# Reading a minibinder's interface with a VOC domain protein

The surface this binder covers is mostly loop, with a few neighbouring strand residues. It offers small hydrophobic side chains, several acidic ones and exposed backbone. It belongs to a VOC domain-containing protein from Actinomycetes, and the binder is a helical miniprotein of 76 residues.

Target sequence: MASFIRNVSFDCADPYALAQFWSEVIGHPVHPDSAPGDTEVVIEPPQGPRLFFQAVPEVKIVKNRVHVCLQPGDRNRDAEVDRLVALGAQVFADRRTTDGDGWVVLLDPDGNEFCLTRP

Starting binder: SKERKRAGFKELRPLHVRYVEIIRNAPKSERARLIEEFAAKAVAILKKYGYDPEKKQEGRQILQRLRASLEQLLNQ

This is the structural model for those sequences.
């Protein structure tokens, strides 16, 4: 058997704060033992890899070359962009097309790039 | 020790932020020296919180991570 993706790992300033953002993004709570100030925080959704958040001493200074790509669930993609921005994301590059194709690149609160693609 | 690591990171991050700005604005010929200047200050902080790189592998790993981050600016 081949390996499988166990974690998507986020290096960040505040694992608890960033995990709370991603908890709202994917609709799954942080691990119940989590507390503010923890240097490691985990989200374990029922499907897909764990999201693992780790405090690091350095700041991000170059763009990521690997990033998470989300597909909207049962929500309209434009409405999902609005929801993500309300949660604290920033639109970084809007590449949506009028035919419903394309994607949006967003930044999470730590500046990590992620995408929202077509349904 | 989780508390000491967290406190150490809280002191290290502002130092790292400052040196990213200093190094970006410095001539390329000065950048290696500035990284070494940063490293000396980072070692002092690591010692303060019990992560002396000469005594602790975790301290060496933290220092190496911080240096590697700034070294990305040598070729920009």
């Amino acid at each position: 058997m081949a390996s499988f993706i166990r974690n998507v790992s986020f290096d960040c300033a505040d694992p608890y704060a960033l995990a709370q953002f991603w908890s709202e993004v994917i609709g799954h709570p942080v691990h119940p033992d989590s507390a503010p100030g923890d240097t490691e925080v985990v989200i374990e959704p029922p499907q897909g890899p764990r999201l693992f958040f780790q405090a690091v001493p350095e700041v991000k200074i170059v763009k990521n070359r690997v990033h998470v790509c989300l597909q909207p669930g049962d929500r309209n993609r434009d409405a999902e962009v609005d929801r993500l921005v309300a949660l604290g994301a920033q639109v970084f590059a809007d590449r949506r097309t009028t035919d419903g194709d394309g994607w949006v690149v967003l930044l999470d609160p730590d500046g990590n790039e992620f995408c929202l693609t077509r349904p | 020790s989780k508390e000491r690591k967290r406190a150490g990171f809280k002191e290290l991050r502002p130092l790292h932020v400052r040196y990213v700005e200093i190094i970006r604005n410095a001539p390329k010929s000065e950048r290696a020296r500035l990284i070494e200047e940063f490293a000396a200050k980072a070692v002092a902080i690591l010692k303060k919180y019990g992560y002396d790189p000469e005594k602790k592998q975790e301290g060496r790993q933290i220092l190496q991570r911080l240096r590697a981050s700034l070294e990305q600016l040598l070729n920009q």

All structures and outcomes here are computed, so "better" and "worse" describe predictions and not measured affinities.

The binder's first and third helices lie against the target stretch from Ala55 to Ile61. Every swap is made in the binder, and each trial is built on and compared with the reference, the best design so far.

## The edge and middle of the contact patch

Trial 1 changes leucine 73 to tryptophan and glutamine 76 to tryptophan, and the variant is predicted to bind worse. In the reference, Leu73 rests against target Ile61, while Gln76 only grazes target Val62. The variant cannot be placed reliably on the target. Two large rings may be too much for this edge, but neither can be blamed alone.

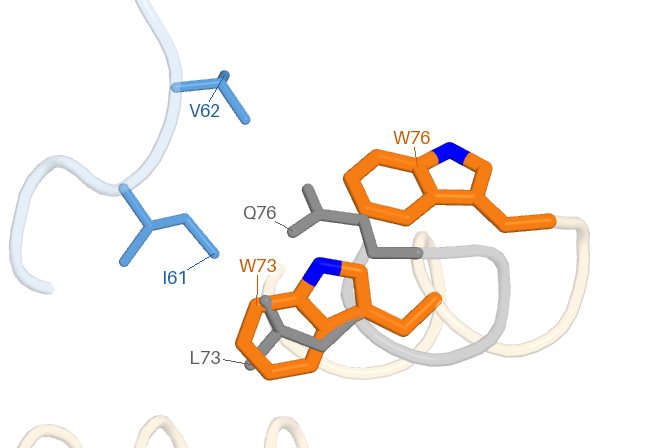
Leucine 73 to tryptophan and glutamine 76 to tryptophan beside target Ile61 and Val62, with old side chains gray, new ones orange and target residues blue. Each close-up shows one of several predicted models, with close polar atoms joined by dashes; a bond that most other predictions lack is treated as absent in the text.

Trial 2, phenylalanine 9 to alanine, is predicted to bind far worse. The phenyl ring covers target Ala55, Val56 and Pro57, and without it no dependable binding position emerges. A methyl group presumably buries too little of this hydrophobic patch.

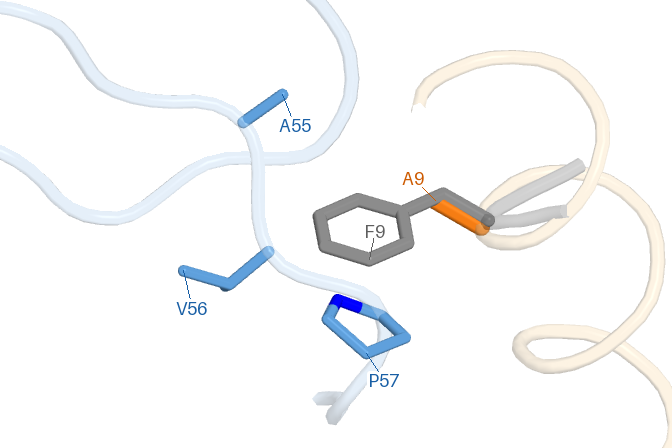
Phenylalanine 9 to alanine, with target Ala55, Val56 and Pro57.

Trial 3 combines leucine 12 to lysine with arginine 65 to aspartate, and predicted binding is again far worse. Leu12 lies against target Pro57, and Arg65 forms salt bridges with target Asp11 and Glu58. The variant's placement is uncertain. An aspartate facing two acids is likely to be repelled, though a charged lysine on the proline could also contribute.

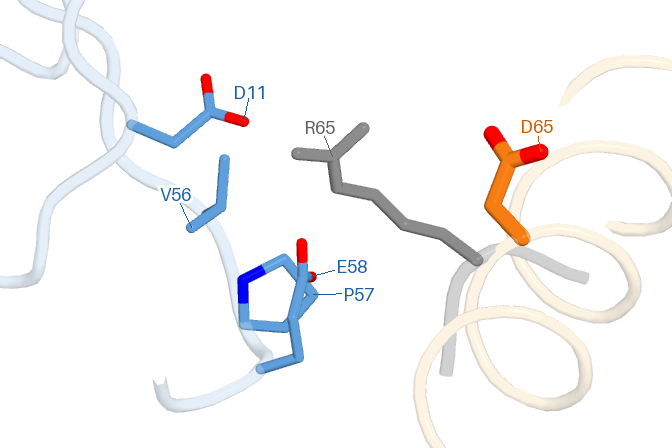
Arginine 65 to aspartate, laid onto the reference pose near target Asp11, Val56, Pro57 and Glu58.

## The first helix and positions off the interface

With arginine 6 to asparagine and valine 17 to alanine, trial 4 is predicted to bind better and becomes the reference. Arg6 had touched target Gly37 and hydrogen-bonded to its backbone, whereas Asn6 sits against target Thr39. Ala17 keeps the valine's contact with target Val59, and binder Arg13 loses a hydrogen bond to the backbone of target Glu58. These contacts do not explain the gain, and the two swaps cannot be separated.

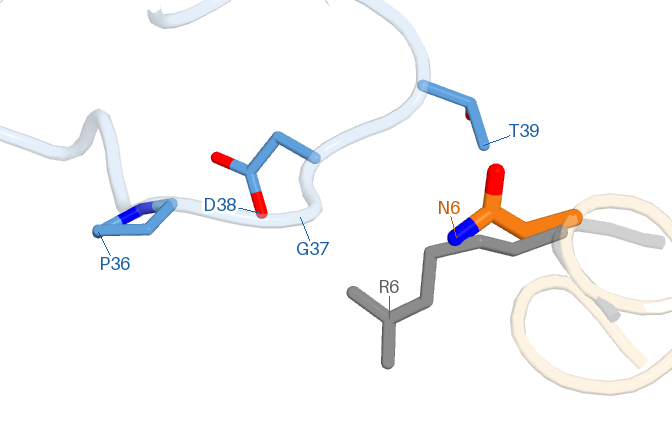
Arginine 6 to asparagine beside target Pro36, Gly37, Asp38 and Thr39.

Trial 5 makes proline 14 to alanine and glutamine 57 to arginine. The pair is predicted to bind better and is carried forward. Neither position has a steady target contact before or after, yet the interface changes. Binder Lys2 gains a salt bridge to target Asp38, Asn6 hydrogen-bonds to the backbone of target Gly37, and Arg13 adds a backbone-to-backbone hydrogen bond with target Pro57. Proline interrupts a helix's hydrogen bonding, so removing it may let the first helix settle, although Arg57 could share the credit.

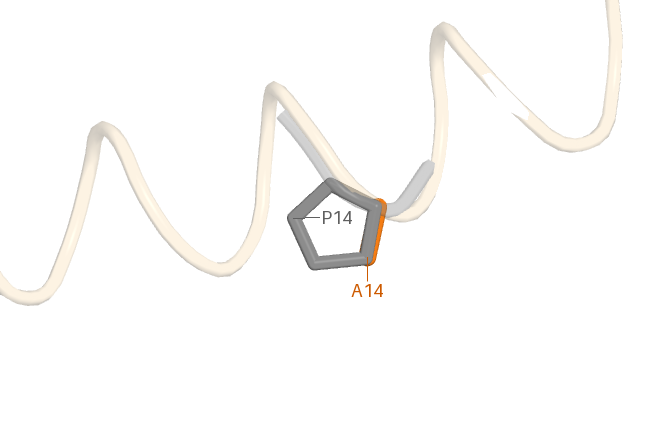
Proline 14 to alanine, with no target residue close enough to draw.

Glycine 8 to leucine, in trial 6, is also predicted to bind better, and this design becomes the reference. Neither residue makes steady contact with the target, so the contacts offer no explanation. Leucine favors a helix much more than flexible glycine does, and may steady the turn that presents binder Phe9.

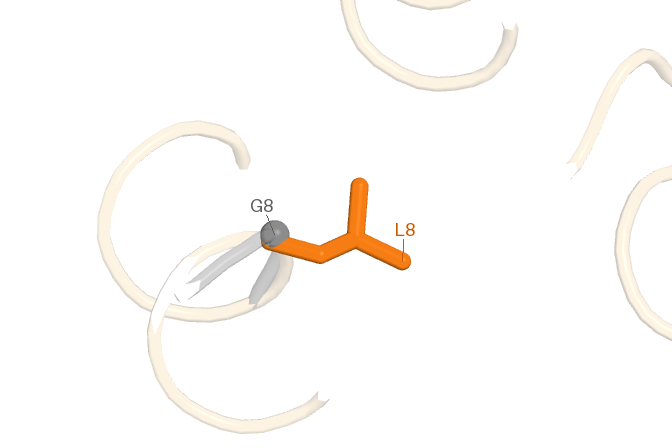
Glycine 8 to leucine, with no target residue in drawing range.

## Along the target loop's backbone

Trial 7 changes histidine 16 to valine and is predicted to bind worse. His16 lies against target Glu58 and Val59 and hydrogen-bonds to the Val59 backbone. Valine has no polar side-chain atoms and keeps only the packing with Val59. The backbone bond between binder Arg13 and target Pro57 also goes, as do the contacts of binder Lys2 with target Gly37 and binder Ala17 with target Val59. The histidine seems to help hold the helix against the loop.

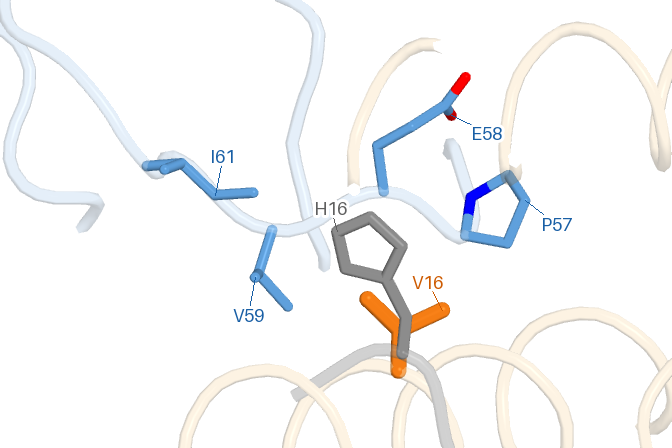
Histidine 16 to valine among target Pro57, Glu58, Val59 and Ile61.

For trial 8, arginine 13 to phenylalanine, the prediction is far worse binding. The ring keeps the arginine's packing with target Ala13, Pro57 and Val59 and even adds Glu58, but the hydrogen bond to the target Val56 backbone is gone. Binder Lys2 and Asn6 also lose their links to target Gly37 and Asp38. Extra packing apparently cannot replace a well-placed hydrogen-bond donor.

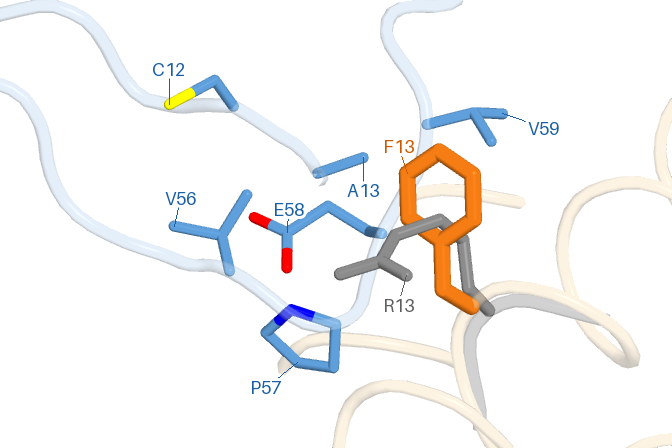
Arginine 13 to phenylalanine, with target Cys12, Ala13 and Val56 through Val59.

Trial 9 pairs arginine 13 to tryptophan with leucine 66 to phenylalanine, and is predicted to bind far worse. Leu66 normally nestles against target Pro57 and Glu58, but this variant has no trustworthy bound arrangement. Losing the arginine could be enough, given trial 8, though the ring at 66 may add to the cost.

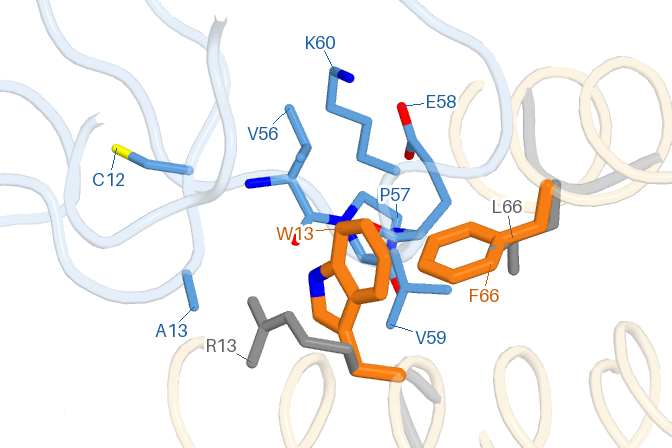
Arginine 13 to tryptophan and leucine 66 to phenylalanine, laid onto the reference pose near target Cys12, Ala13 and Val56 through Lys60.

Arginine 13 to histidine, trial 10, is likewise predicted to bind far worse. Histidine retains the packing and the backbone bond to target Pro57, but makes no bond to target Val56. Binder Lys2 and Asn6 again let go of target Gly37 and Asp38. Polarity alone seems insufficient: arginine's reach, and perhaps its charge, probably matter too.

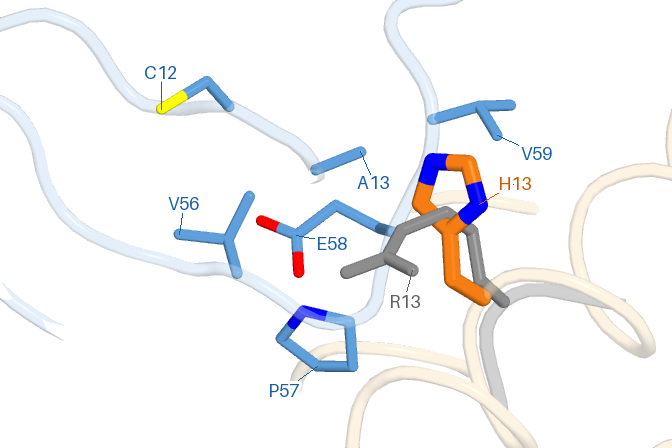
Arginine 13 to histidine, with target Cys12, Ala13 and Val56 through Val59.

## The two helices flanking the loop

Trial 11 introduces valine 20 to tyrosine and serine 69 to proline, and predicted binding is far worse. Tyr20 touches target Ile61 as the valine did, while position 69 shifts from target Glu58 to Ile61. Binder Arg24 loses its hydrogen bond to the Ile61 backbone, and binder Lys2 and Ala17 lose packing contacts. A bulky ring and a helix-distorting proline are both plausible causes.

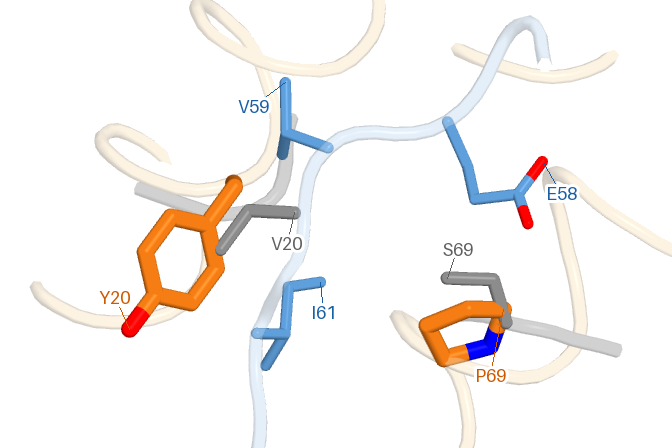
Serine 69 to proline and valine 20 to tyrosine around target Glu58, Val59 and Ile61.

In trial 12, phenylalanine 9 to aspartate and arginine 13 to tyrosine together are predicted to bind far worse. No reliable complex results. One swap puts a charge where a ring covered the hydrophobic patch, and the other removes the arginine that bonded to target Val56. Either might be sufficient.

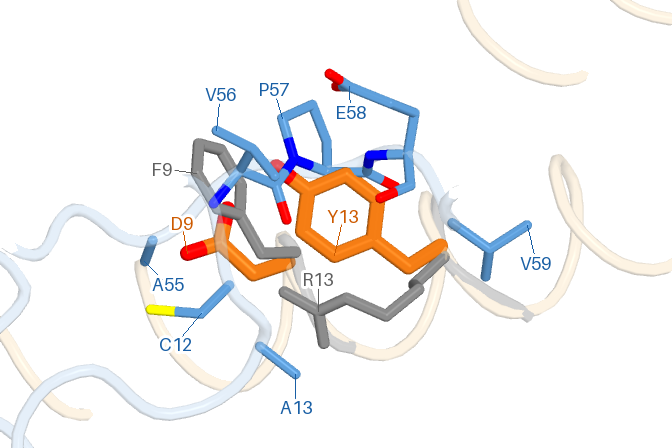
Arginine 13 to tyrosine and phenylalanine 9 to aspartate, laid onto the reference pose near target Cys12, Ala13 and Ala55 through Val59.

Trial 13, glutamate 21 to proline, is predicted to bind about the same, so the reference stays. Position 21 has no steady target contact with either residue, and binder Ile62 picks up a contact with target Pro57. A proline in a helix is evidently not always costly in these predictions.

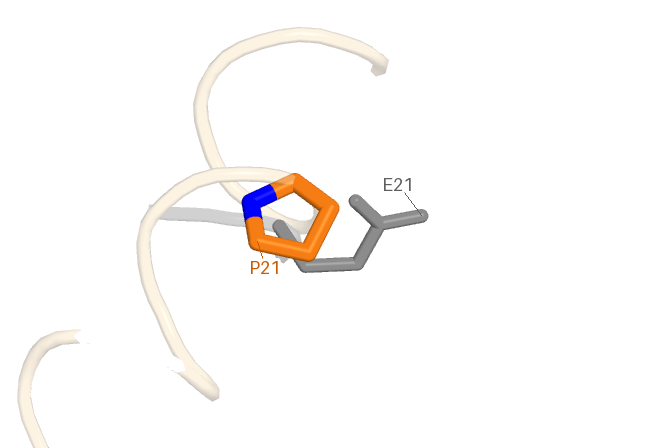
Glutamate 21 to proline, with no target residue near enough to draw.

Leucine 66 to phenylalanine returns with serine 69 to tyrosine in trial 14, which is predicted to bind far worse. Phe66 keeps the leucine's partners, and Tyr69 reaches beyond target Glu58 to Lys60 and Ile61, hydrogen-bonding to the Ile61 backbone. However, binder Arg65 loses its salt bridge to target Asp11 and its contact with Val56, and binder Arg13 loses its backbone bond to target Pro57. The added bulk may win local contacts while displacing more valuable ones.

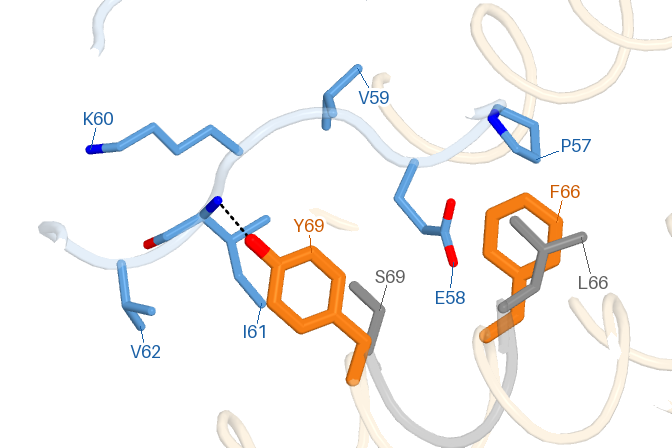
Serine 69 to tyrosine and leucine 66 to phenylalanine along target Pro57 through Val62.

Trial 15 changes phenylalanine 9 to isoleucine, and the prediction is far worse binding. Isoleucine touches the same target residues, Ala55, Val56 and Pro57. Elsewhere, binder Arg13 and His16 gain contacts, while Lys2 and Asn6 lose target Gly37 and Arg65 loses target Val56. A smaller, branched side chain probably cannot cover the patch as a flat ring does, even with the same neighbours.

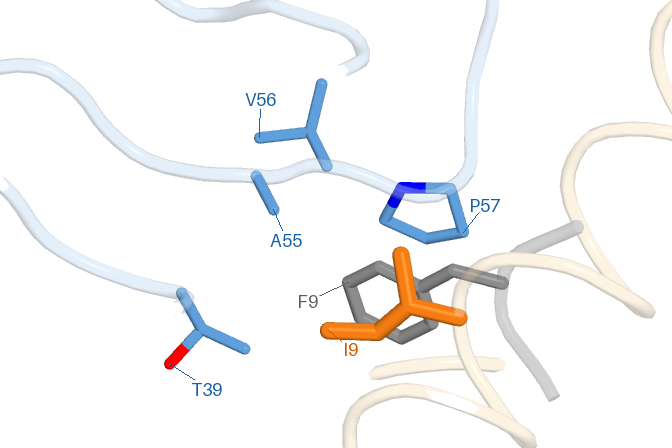
Phenylalanine 9 to isoleucine, with target Thr39, Ala55, Val56 and Pro57.

Trial 16, arginine 13 to glutamate with arginine 24 to proline, is predicted to bind far worse. The two arginines had hydrogen-bonded to the target backbone at Val56 and Ile61, and the variant cannot be positioned with confidence. Neither new side chain can donate such a bond, and glutamate brings negative charge to an already acidic surface.

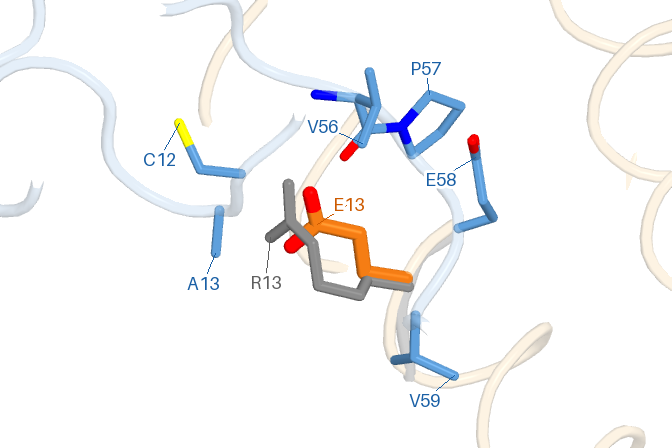
Arginine 13 to glutamate, laid onto the reference pose near target Cys12, Ala13 and Val56 through Val59.

## The interface as a whole

The best design is the one from trial 6. It carries Asn6, Leu8, Ala14, Ala17 and Arg57, has a confidently modelled interface, and is predicted to bind far better than the starting binder.

Final binder: SKERKNALFKELRALHARYVEIIRNAPKSERARLIEEFAAKAVAILKKYGYDPEKKREGRQILQRLRASLEQLLNQ

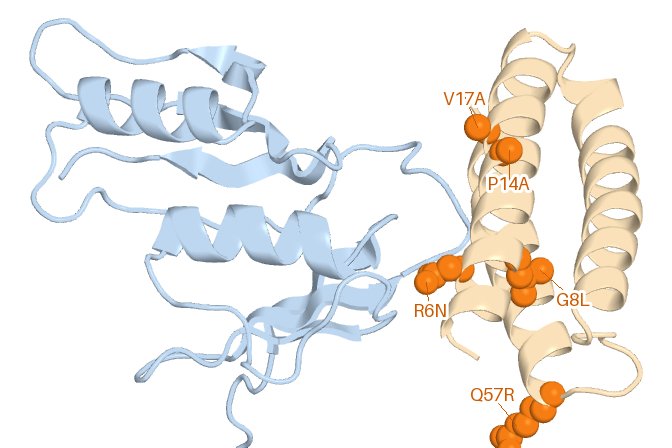
The final complex, with the target pale blue, the binder pale orange and side chains that differ from the start as orange spheres.

The predictions favor a binder that both covers the target's Ala55 to Ile61 stretch and hydrogen-bonds to its backbone. Single swaps support three binder residues most clearly: a flat aromatic Phe9 over target Ala55 to Pro57, a long donor in Arg13 for the Val56 backbone, and a polar His16 for the Val59 backbone. Paired swaps suggest, less firmly, keeping binder Arg65 facing target Asp11 and Glu58, Arg24 at the Ile61 backbone, modest hydrophobic residues at 12, 20, 66 and 73, and a small residue at 69.

Away from the target, the predictions favor helix-forming residues at binder position 8 and possibly 14, and the best design also ties Lys2 and Asn6 to target Asp38 and Gly37. They disfavor shrinking Phe9, replacing Arg13 with a ring and, on the evidence of paired swaps, adding acids to the binding face or bulky aromatics along the third helix.